Side-chain variants of a minibinder against a Deinococcus DinB family protein

The starting design was a 92-residue minibinder that rested its first two helices and the following loop against a DinB family protein from Deinococcus.

Target sequence: MTADFAPTPEAWARALRIEPQPIFSPMIGVLVEMLNYARLTTLTAVEGLSRSELDITYDDFPHSVAMLLGHLAATERAYQHLSFEGQDPFAGDVPDYDRYLGAMTFGEHGLVVRGHEPEALLSELAEVRAATLAELARRDDAWLSRRLTLPEMTDMNHHWIWFHVMEEELGHRRQIRLLREAMVRAQAGSS

Starting binder sequence: SDLTEKQKLELELLAERVVAQINKQLAKDPDNEELKRARSRLMYLMHQAAPAFDYFNPEELMNEIEKAMDITPNIDPAVKEAVEKGIAKLRQ

Here is the predicted structure of the unmutated complex.
């Protein structure tokens, strides 16, 4: 990970407070603070990993750190379409649908996520997040509480979606930590 | 819900083989709404198979794979057989 993405001590000190910024409606602002915290935990978890370490998998957990990072970006993008545009990103009617298939799943298309520089993966996460935050700044808490109107998806509201984006990131960050622990054990065993 | 992470990946790969067959048919018939909905359901359920989810329902995904194969014209018989065998193995 480059110095441009490494969490600073100031960022960590700030992350221990949920203090909504005035540009966001109050509940949206809470979600943004929680999303920012989860992101800092991801950036810390990948700090110092080399290009080759990003691609390591194990038989009992065949998902690399690179695959997990790609999945996070693709998932947030999919929820942008669903929440902000009311569009089913899985329908495949949009240009570049292959980016959603290859990053949304860990199947054959997801398994081609390899050989990327850490900076490329982290820049994608940052670009997707910047778009999310711009859209959230245009919405209010009334919108946040509304259920989706797409058929078969009306059990969700926008609040759950953006909570779920944080939930996914924290879960995958835990998996990244486990992969790092496995790398340390493999190095110790081989020496 | 009882599948290992490796078995979840195996199931996702079976689903992706069927999605590839749907995509071949949609290239010839791009307005086929039934196939578009089938692809959407498969992609959504494959997303739930991602490692962070505890509420993934593998039987639901297996059922949707089978439904999708039933409605896809010109599905490669070798692909269909491989997917059916893979599902049968995972259901054991």
């Amino acid at each position: 990970m480059t110095a441009d993405f490494a969490p600073t001590p100031e960022a960590w000190a700030r992350a221990l407070r949920i203090e909504p910024q005035p540009i966001f409606s109050p509940m949206i602002g809470v979600l943004v603070e929680m999303l920012n915290y989860a992101r800092l935990t991801t950036l810390t978890a990948v700090e110092g990993l080399s290009r080759s370490e990003l691609d390591i998998t194990y038989d009992d957990f065949p998902h690399s750190v690179a695959m997990l990072l790609g999945h996070l970006a693709a998932t947030e993008r999919a929820y942008q379409h669903l929440s902000f545009e009311g569009q089913d990103p899985f329908a495949g009617d949009v240009p570049d649908y292959d980016r959603y298939l290859g990053a949304m799943t860990f199947g054959e298309h997801g398994l081609v996520v390899r050989g990327h520089e850490p900076e490329a993966l982290l820049s994608e996460l940052a670009e997707v997040r910047a778009a999310t935050l711009a859209e959230l700044a245009r919405r209010d808490d009334a919108w946040l509480s509304r259920r989706l109107t797409l058929p078969e998806m009306t059990d969700m509201n926008h609040h759950w979606i953006w909570f779920h984006v944080m939930e996914e990131e924290l879960g995958h960050r835990r998996q990244i930590r486990l992969l790092r622990e496995a790398m340390v054990r493999a190095q110790a065993g081989s020496s | 819900s009882d599948l290992t992470e490796k078995q979840k990946l195996e199931l996702e790969l079976l689903a992706e083989r069927v999605v590839a067959q749907i995509n071949k048919q949609l290239a010839k018939d791009p307005d086929n709404e039934e196939l578009k909905r089938a692809r959407s359901r498969l992609m959504y359920l494959m997303h739930q198979a991602a490692p962070a989810f505890d509420y993934f329902n593998p039987e639901e995904l297996m059922n949707e794979i089978e439904k999708a194969m039933d409605i896809t014209p010109n599905i490669d018989p070798a692909v269909k057989e491989a997917v059916e065998k893979g599902i049968a193995k995972l259901r054991q």

The binder's first helix lay along the target loops bearing Phe61 and Phe106, its second crossed target Phe90, and its loop met the target helix bearing His164, Glu168 and His172. All structures and binding changes described here were computational predictions rather than experimental observations.

Trial 1 changed lysine 36 to arginine in the binder's second helix, where the lysine had no persistent target contact. Predicted affinity stayed about the same. The arginine formed a salt bridge with target Asp93, perhaps too exposed to water to contribute much, and the starting design remained the current lead.

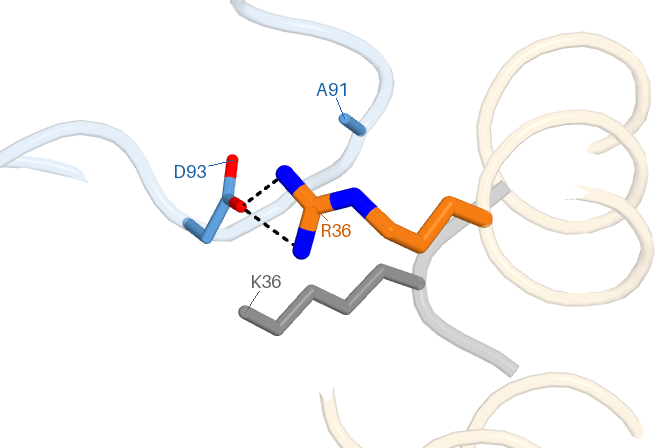
Lysine 36 to arginine, with the old side chain gray, the new one orange, and target Ala91 and Asp93 blue. Only one of the repeated predictions is pictured each time, with dashes for its possible hydrogen bonds; the text goes by what most predictions agree on, which may be fewer bonds.

Trial 2 changed leucine 13 to lysine in the first helix, where the leucine lay against target Gly107. The prediction classed the mutant as roughly neutral, and it was not kept. Lysine leaned on target Glu108 and paired with its charge, apparently a fair exchange for the leucine contact.

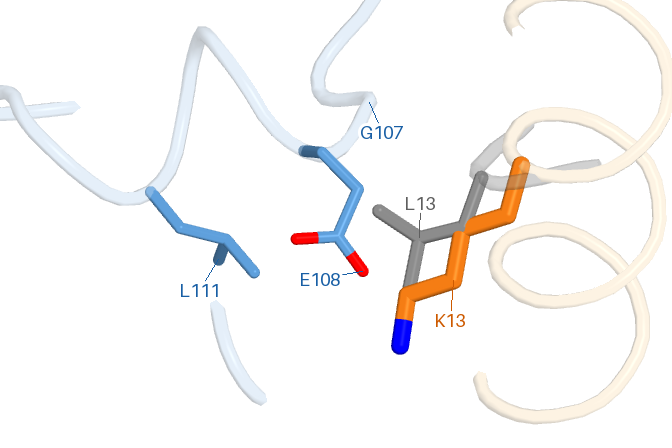
Leucine 13 to lysine, near target Gly107, Glu108 and Leu111.

Trial 3 changed glutamate 16 to arginine. This first-helix glutamate touched target Gly107 and hydrogen-bonded to Thr105 and the Glu108 backbone. With arginine there, affinity was predicted to fall. No reliable bound structure emerged, but a longer, positive side chain may have suited this stretch of backbone poorly.

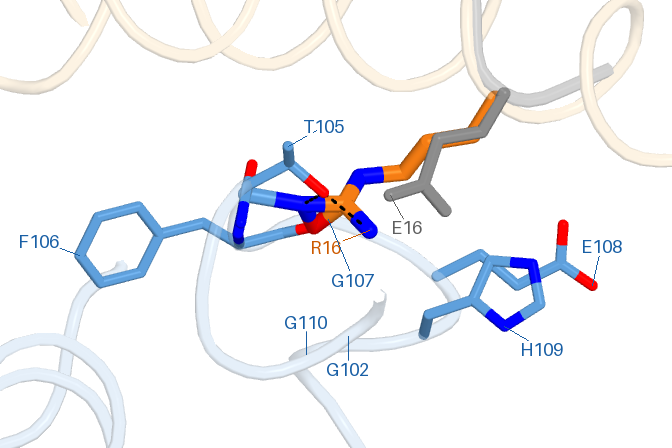
Glutamate 16 to arginine, near target Thr105, Gly107 and Glu108.

Trial 4 changed tyrosine 55 to isoleucine in the binder's loop, where the tyrosine only grazed target His164. Predicted affinity hardly moved, and the current lead stood. Isoleucine made no lasting contact, suggesting a peripheral position.

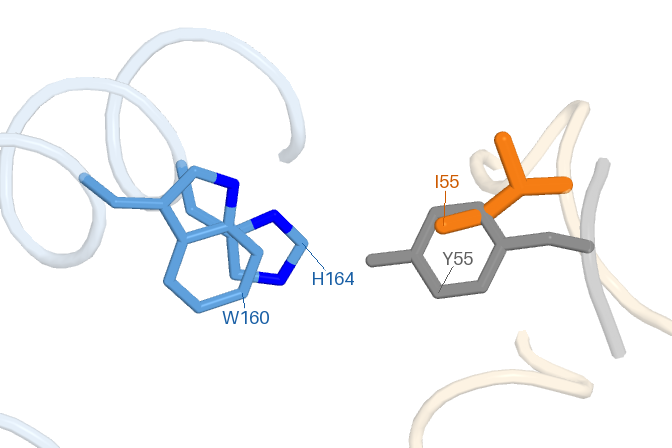
Tyrosine 55 to isoleucine, with target Trp160 and His164.

Trial 5 changed leucine 13 to alanine, shortening the side chain that met target Gly107. The mutation was computed to reduce affinity, and the binder could not be placed with confidence. Since lysine had been tolerated, the position probably needed reach more than strict hydrophobicity.

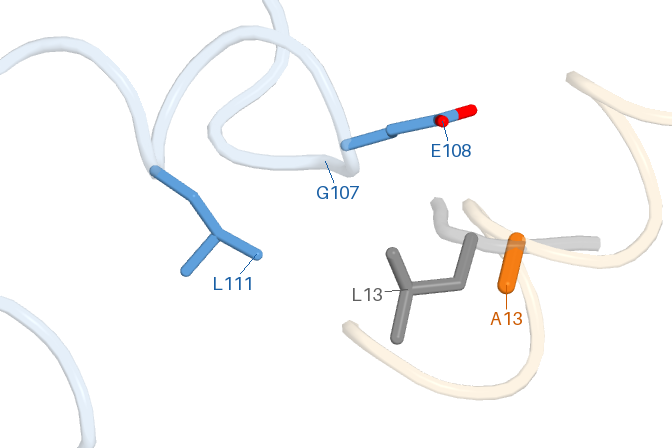
Leucine 13 to alanine, with target Gly107, Glu108 and Leu111.

Trial 6 changed leucine 9 to phenylalanine, at a first-helix site touching target Pro62 and Phe106. Affinity was expected to hold steady, and leucine was retained. The ring kept both contacts and reached target Gly107, so the site seemed to accept extra bulk without rewarding it.

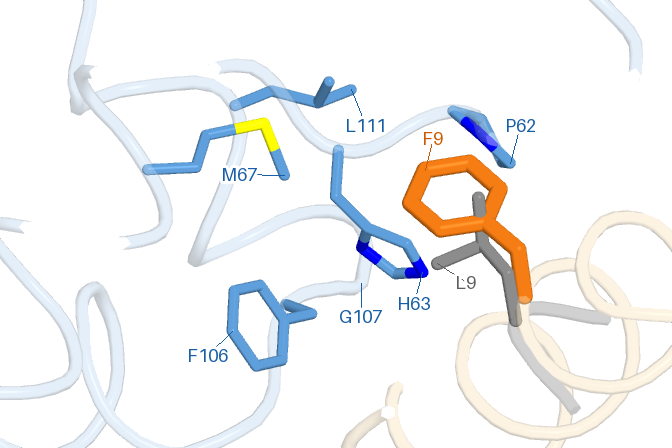
Leucine 9 to phenylalanine, among target Pro62, Phe106 and Gly107.

Trial 7 changed glutamate 16 to tyrosine, replacing the carboxylate that bonded to target Thr105 and the Glu108 backbone. Predicted affinity went down, and the bound arrangement was uncertain. Tyrosine and arginine are both larger than glutamate and lack its negative charge, so either crowding or lost polar contacts could have been responsible.

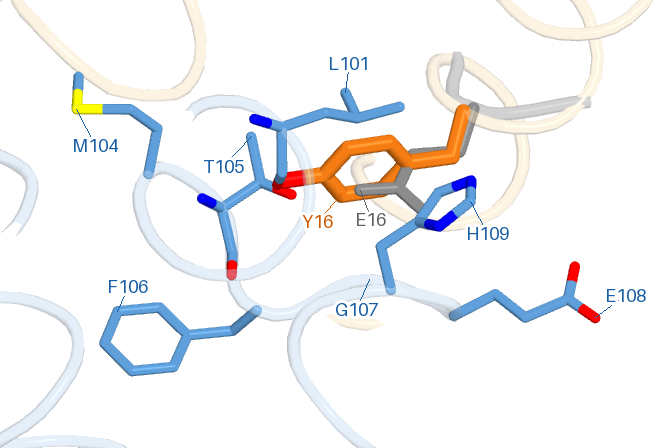
Glutamate 16 to tyrosine, overlaid on the earlier design's pose near target Thr105, Gly107 and Glu108.

Trial 8 changed methionine 43 to arginine in the second helix, where the methionine rested on target Phe90. The mutant was predicted to be affinity-enhancing and became the current lead. Arginine preserved that packing and added hydrogen bonds to target Tyr97 and the Phe90 backbone. Its aliphatic stem probably stood in for methionine while its guanidinium tip satisfied nearby polar groups.

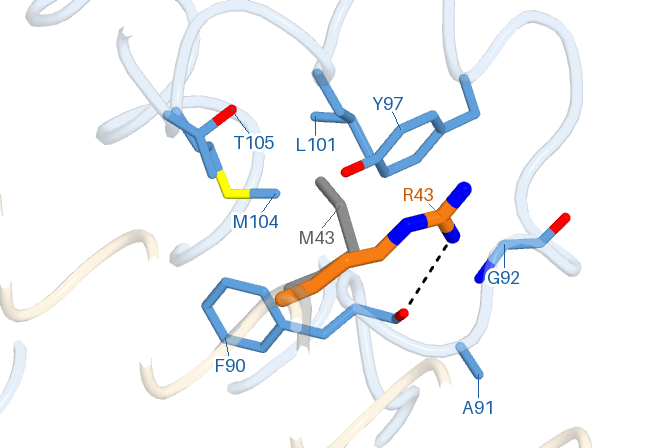
Methionine 43 to arginine, beside target Phe90 and Tyr97.

Trial 9, on the Arg43 background, changed glutamate 5 to arginine early in the first helix, where the glutamate lay against target Phe61. Affinity was predicted to fall sharply. There was no dependable structure to explain the loss.

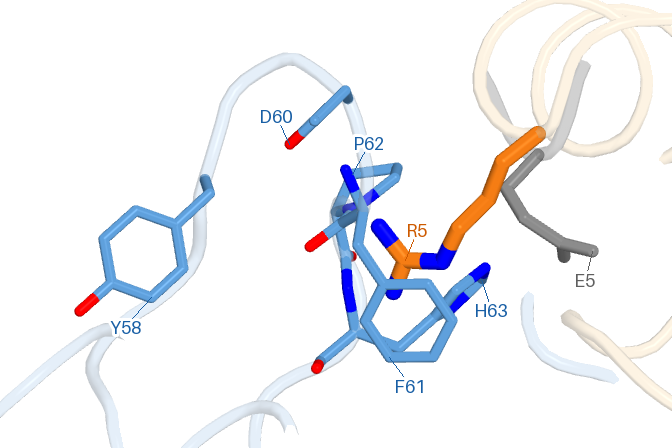
Glutamate 5 to arginine, overlaid on the earlier design's pose near target Asp60, Phe61 and His63.

Trial 10 changed glutamate 5 to lysine at the same contact with target Phe61. Predicted affinity again dropped far below that of the current lead, and the binder's placement was unresolved. Together the results suggested that a long, positive side chain was unsuitable here, even though the target loop carried the acidic Asp59 and Asp60.

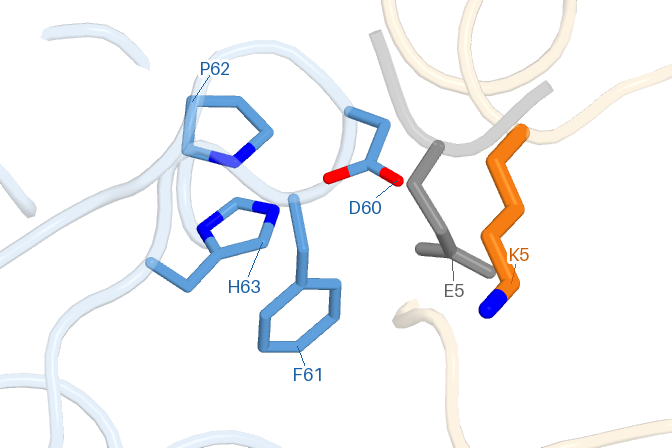
Glutamate 5 to lysine, near target Asp60, Phe61 and His63.

Trial 11 changed proline 51 to serine in the binder's loop. The proline nestled among target Phe61, His63, Phe106 and His172, with a backbone hydrogen bond to Gln175. The prediction classed the mutation as affinity-enhancing, and it joined Arg43 in the current lead. Serine traded those contacts for a hydrogen bond to target Glu168, which the backbone of binder Ala52 also engaged. Removing the proline ring may have let the loop turn its hydrogen-bond donors toward that carboxylate.

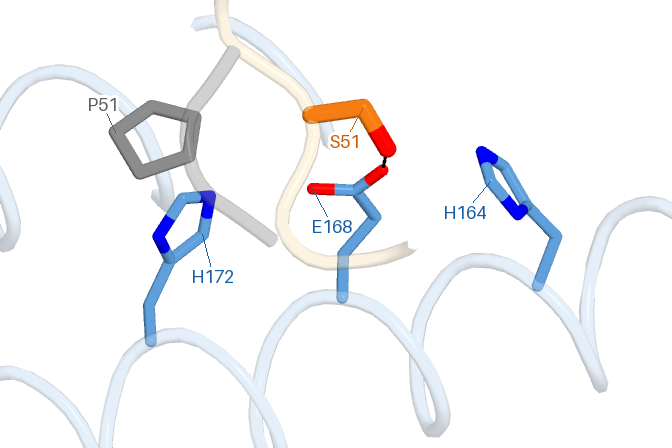
Proline 51 to serine, with the old binder overlaid on the new pose near target His164, Glu168 and His172.

Trial 12 changed glutamate 5 to threonine, beside target Phe61. With threonine, affinity was expected to hold steady, so the current lead was unchanged. The new residue touched target Phe61 and His63, implying that negative charge was dispensable here.

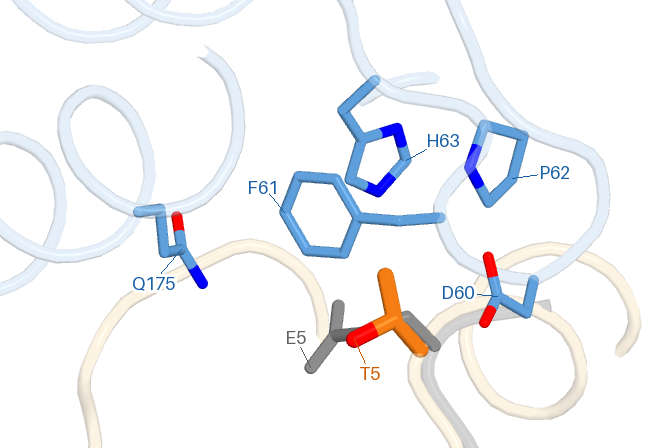
Glutamate 5 to threonine, beside target Phe61 and His63.

Trial 13 combined glutamate 12 to asparagine in the first helix with tyrosine 44 to tryptophan in the second. The glutamate had touched target Phe106 and hydrogen-bonded to its backbone, while the tyrosine had lain on target Phe90. Predicted affinity went up, and both mutations were carried forward. Asparagine bonded to the backbone of target Thr105. Tryptophan spread across target Tyr79, Leu82, Pro89, Phe90 and Met153 and hydrogen-bonded to Asp88. The larger ring plausibly filled this hydrophobic patch better, but neither mutation was tested alone, so the credit could not be divided.

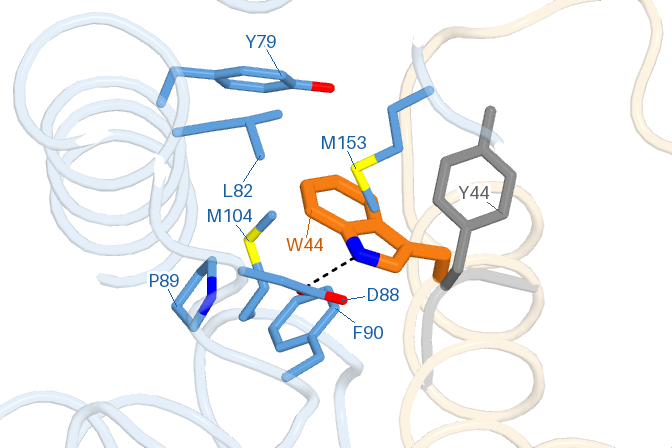
Tyrosine 44 to tryptophan, among target Tyr79, Leu82, Asp88, Phe90 and Met153.

Trial 14 changed phenylalanine 53 to lysine in the loop, where the ring leaned on target His164. The mutant was computed to be about neutral and was set aside. Lysine hydrogen-bonded to His164 and formed a salt bridge with target Glu167, gains perhaps offset by the cost of desolvating and ordering a flexible, charged chain.

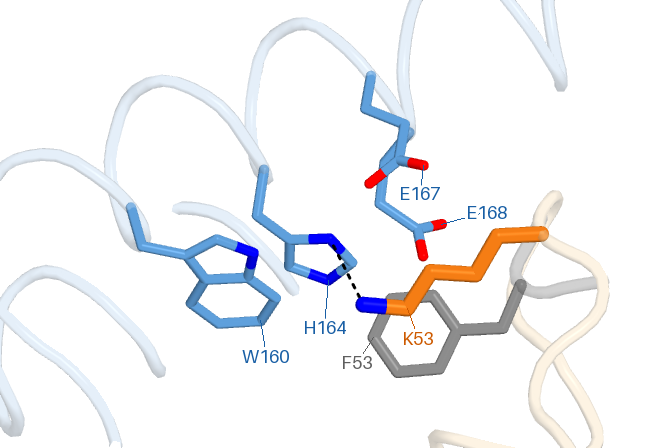
Phenylalanine 53 to lysine, near target His164 and Glu167.

Trial 15 changed alanine 52 to proline, at a loop position against target Gly171 and His172. Affinity was predicted to remain much as it was, and alanine stayed. Proline kept both contacts and also touched target Glu168, suggesting that either compact residue could fit.

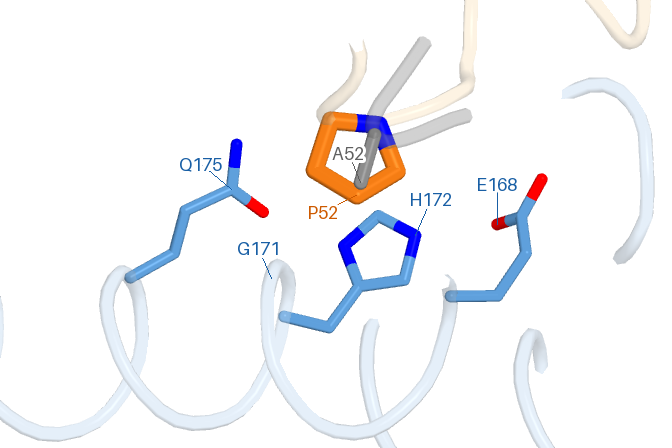
Alanine 52 to proline, against target Glu168, Gly171 and His172.

Trial 16 changed glutamate 5 to alanine, trimming the side chain next to target Phe61. Predicted affinity stayed about level, leaving the current lead in place. Alanine still reached Phe61, so a methyl group seemed sufficient for this contact.

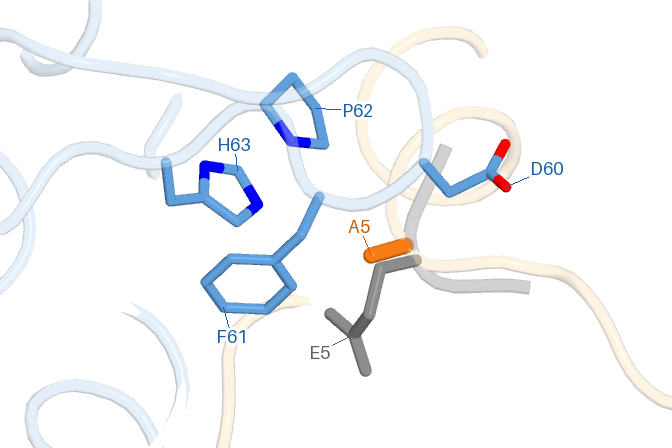
Glutamate 5 to alanine, near target Phe61 and Pro62.

Trial 17 changed phenylalanine 53 to serine, removing the ring that met target His164. The mutation was predicted to enhance affinity and entered the current lead. Serine touched target Glu167 and hydrogen-bonded to Glu168 through both hydroxyl and backbone, while the backbone of binder Ala52 gained a bond to target His172. A small polar residue probably let the loop settle closer than either phenylalanine or lysine had allowed.

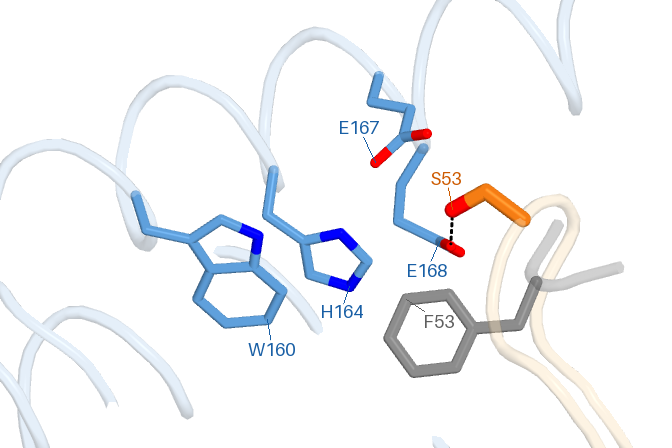
Phenylalanine 53 to serine, near target His164, Glu167 and Glu168.

Trial 18 changed glutamate 5 to glutamine, neutralizing the residue beside target Phe61. Affinity was expected to hold steady, and glutamate was retained. Glutamine made the same contact, consistent with the tolerance of other uncharged residues there.

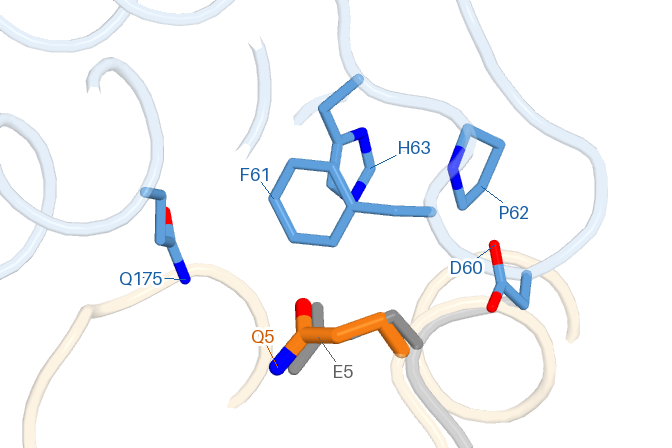
Glutamate 5 to glutamine, near target Phe61 and His63.

The best design overall came from trial 17, with predicted binding far better than that of the start. It carried glutamate 12 to asparagine, methionine 43 to arginine, tyrosine 44 to tryptophan, proline 51 to serine and phenylalanine 53 to serine.

Final binder sequence: SDLTEKQKLELNLLAERVVAQINKQLAKDPDNEELKRARSRLRWLMHQAASASDYFNPEELMNEIEKAMDITPNIDPAVKEAVEKGIAKLRQ

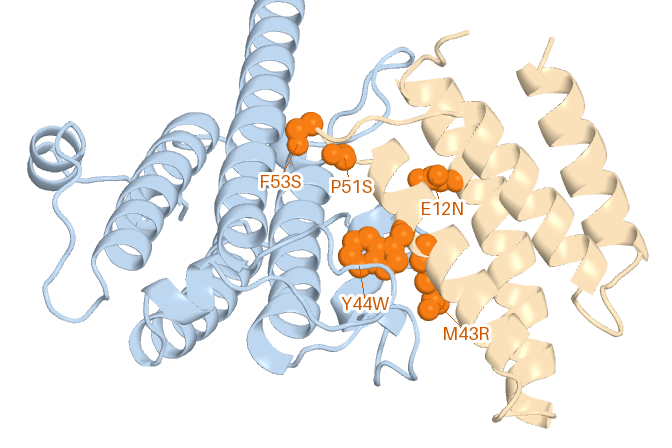
The final complex, with the target pale blue, the binder pale orange, and side chains differing from the start as orange spheres.

Against this target, the predictions favored a second helix that combined packing with hydrogen bonding around target Phe90. Arginine supplied both at binder position 43, as did tryptophan at 44, although the latter was supported only together with asparagine at 12. In the binder's loop, they favored small hydrogen-bond donors at 51 and 53, facing target Glu168, with a compact residue at 52 between them. Proline at 51 and large side chains at 53 fared less well.

Along the first helix, the predictions accepted leucine or phenylalanine at 9, against target Pro62 and Phe106, and favored a side chain with some reach at 13 and glutamate at 16. Position 5 tolerated glutamate and each uncharged residue tried. The substitutions predicted to weaken binding were alanine at 13, arginine or tyrosine at 16 and, most severely, arginine or lysine at 5.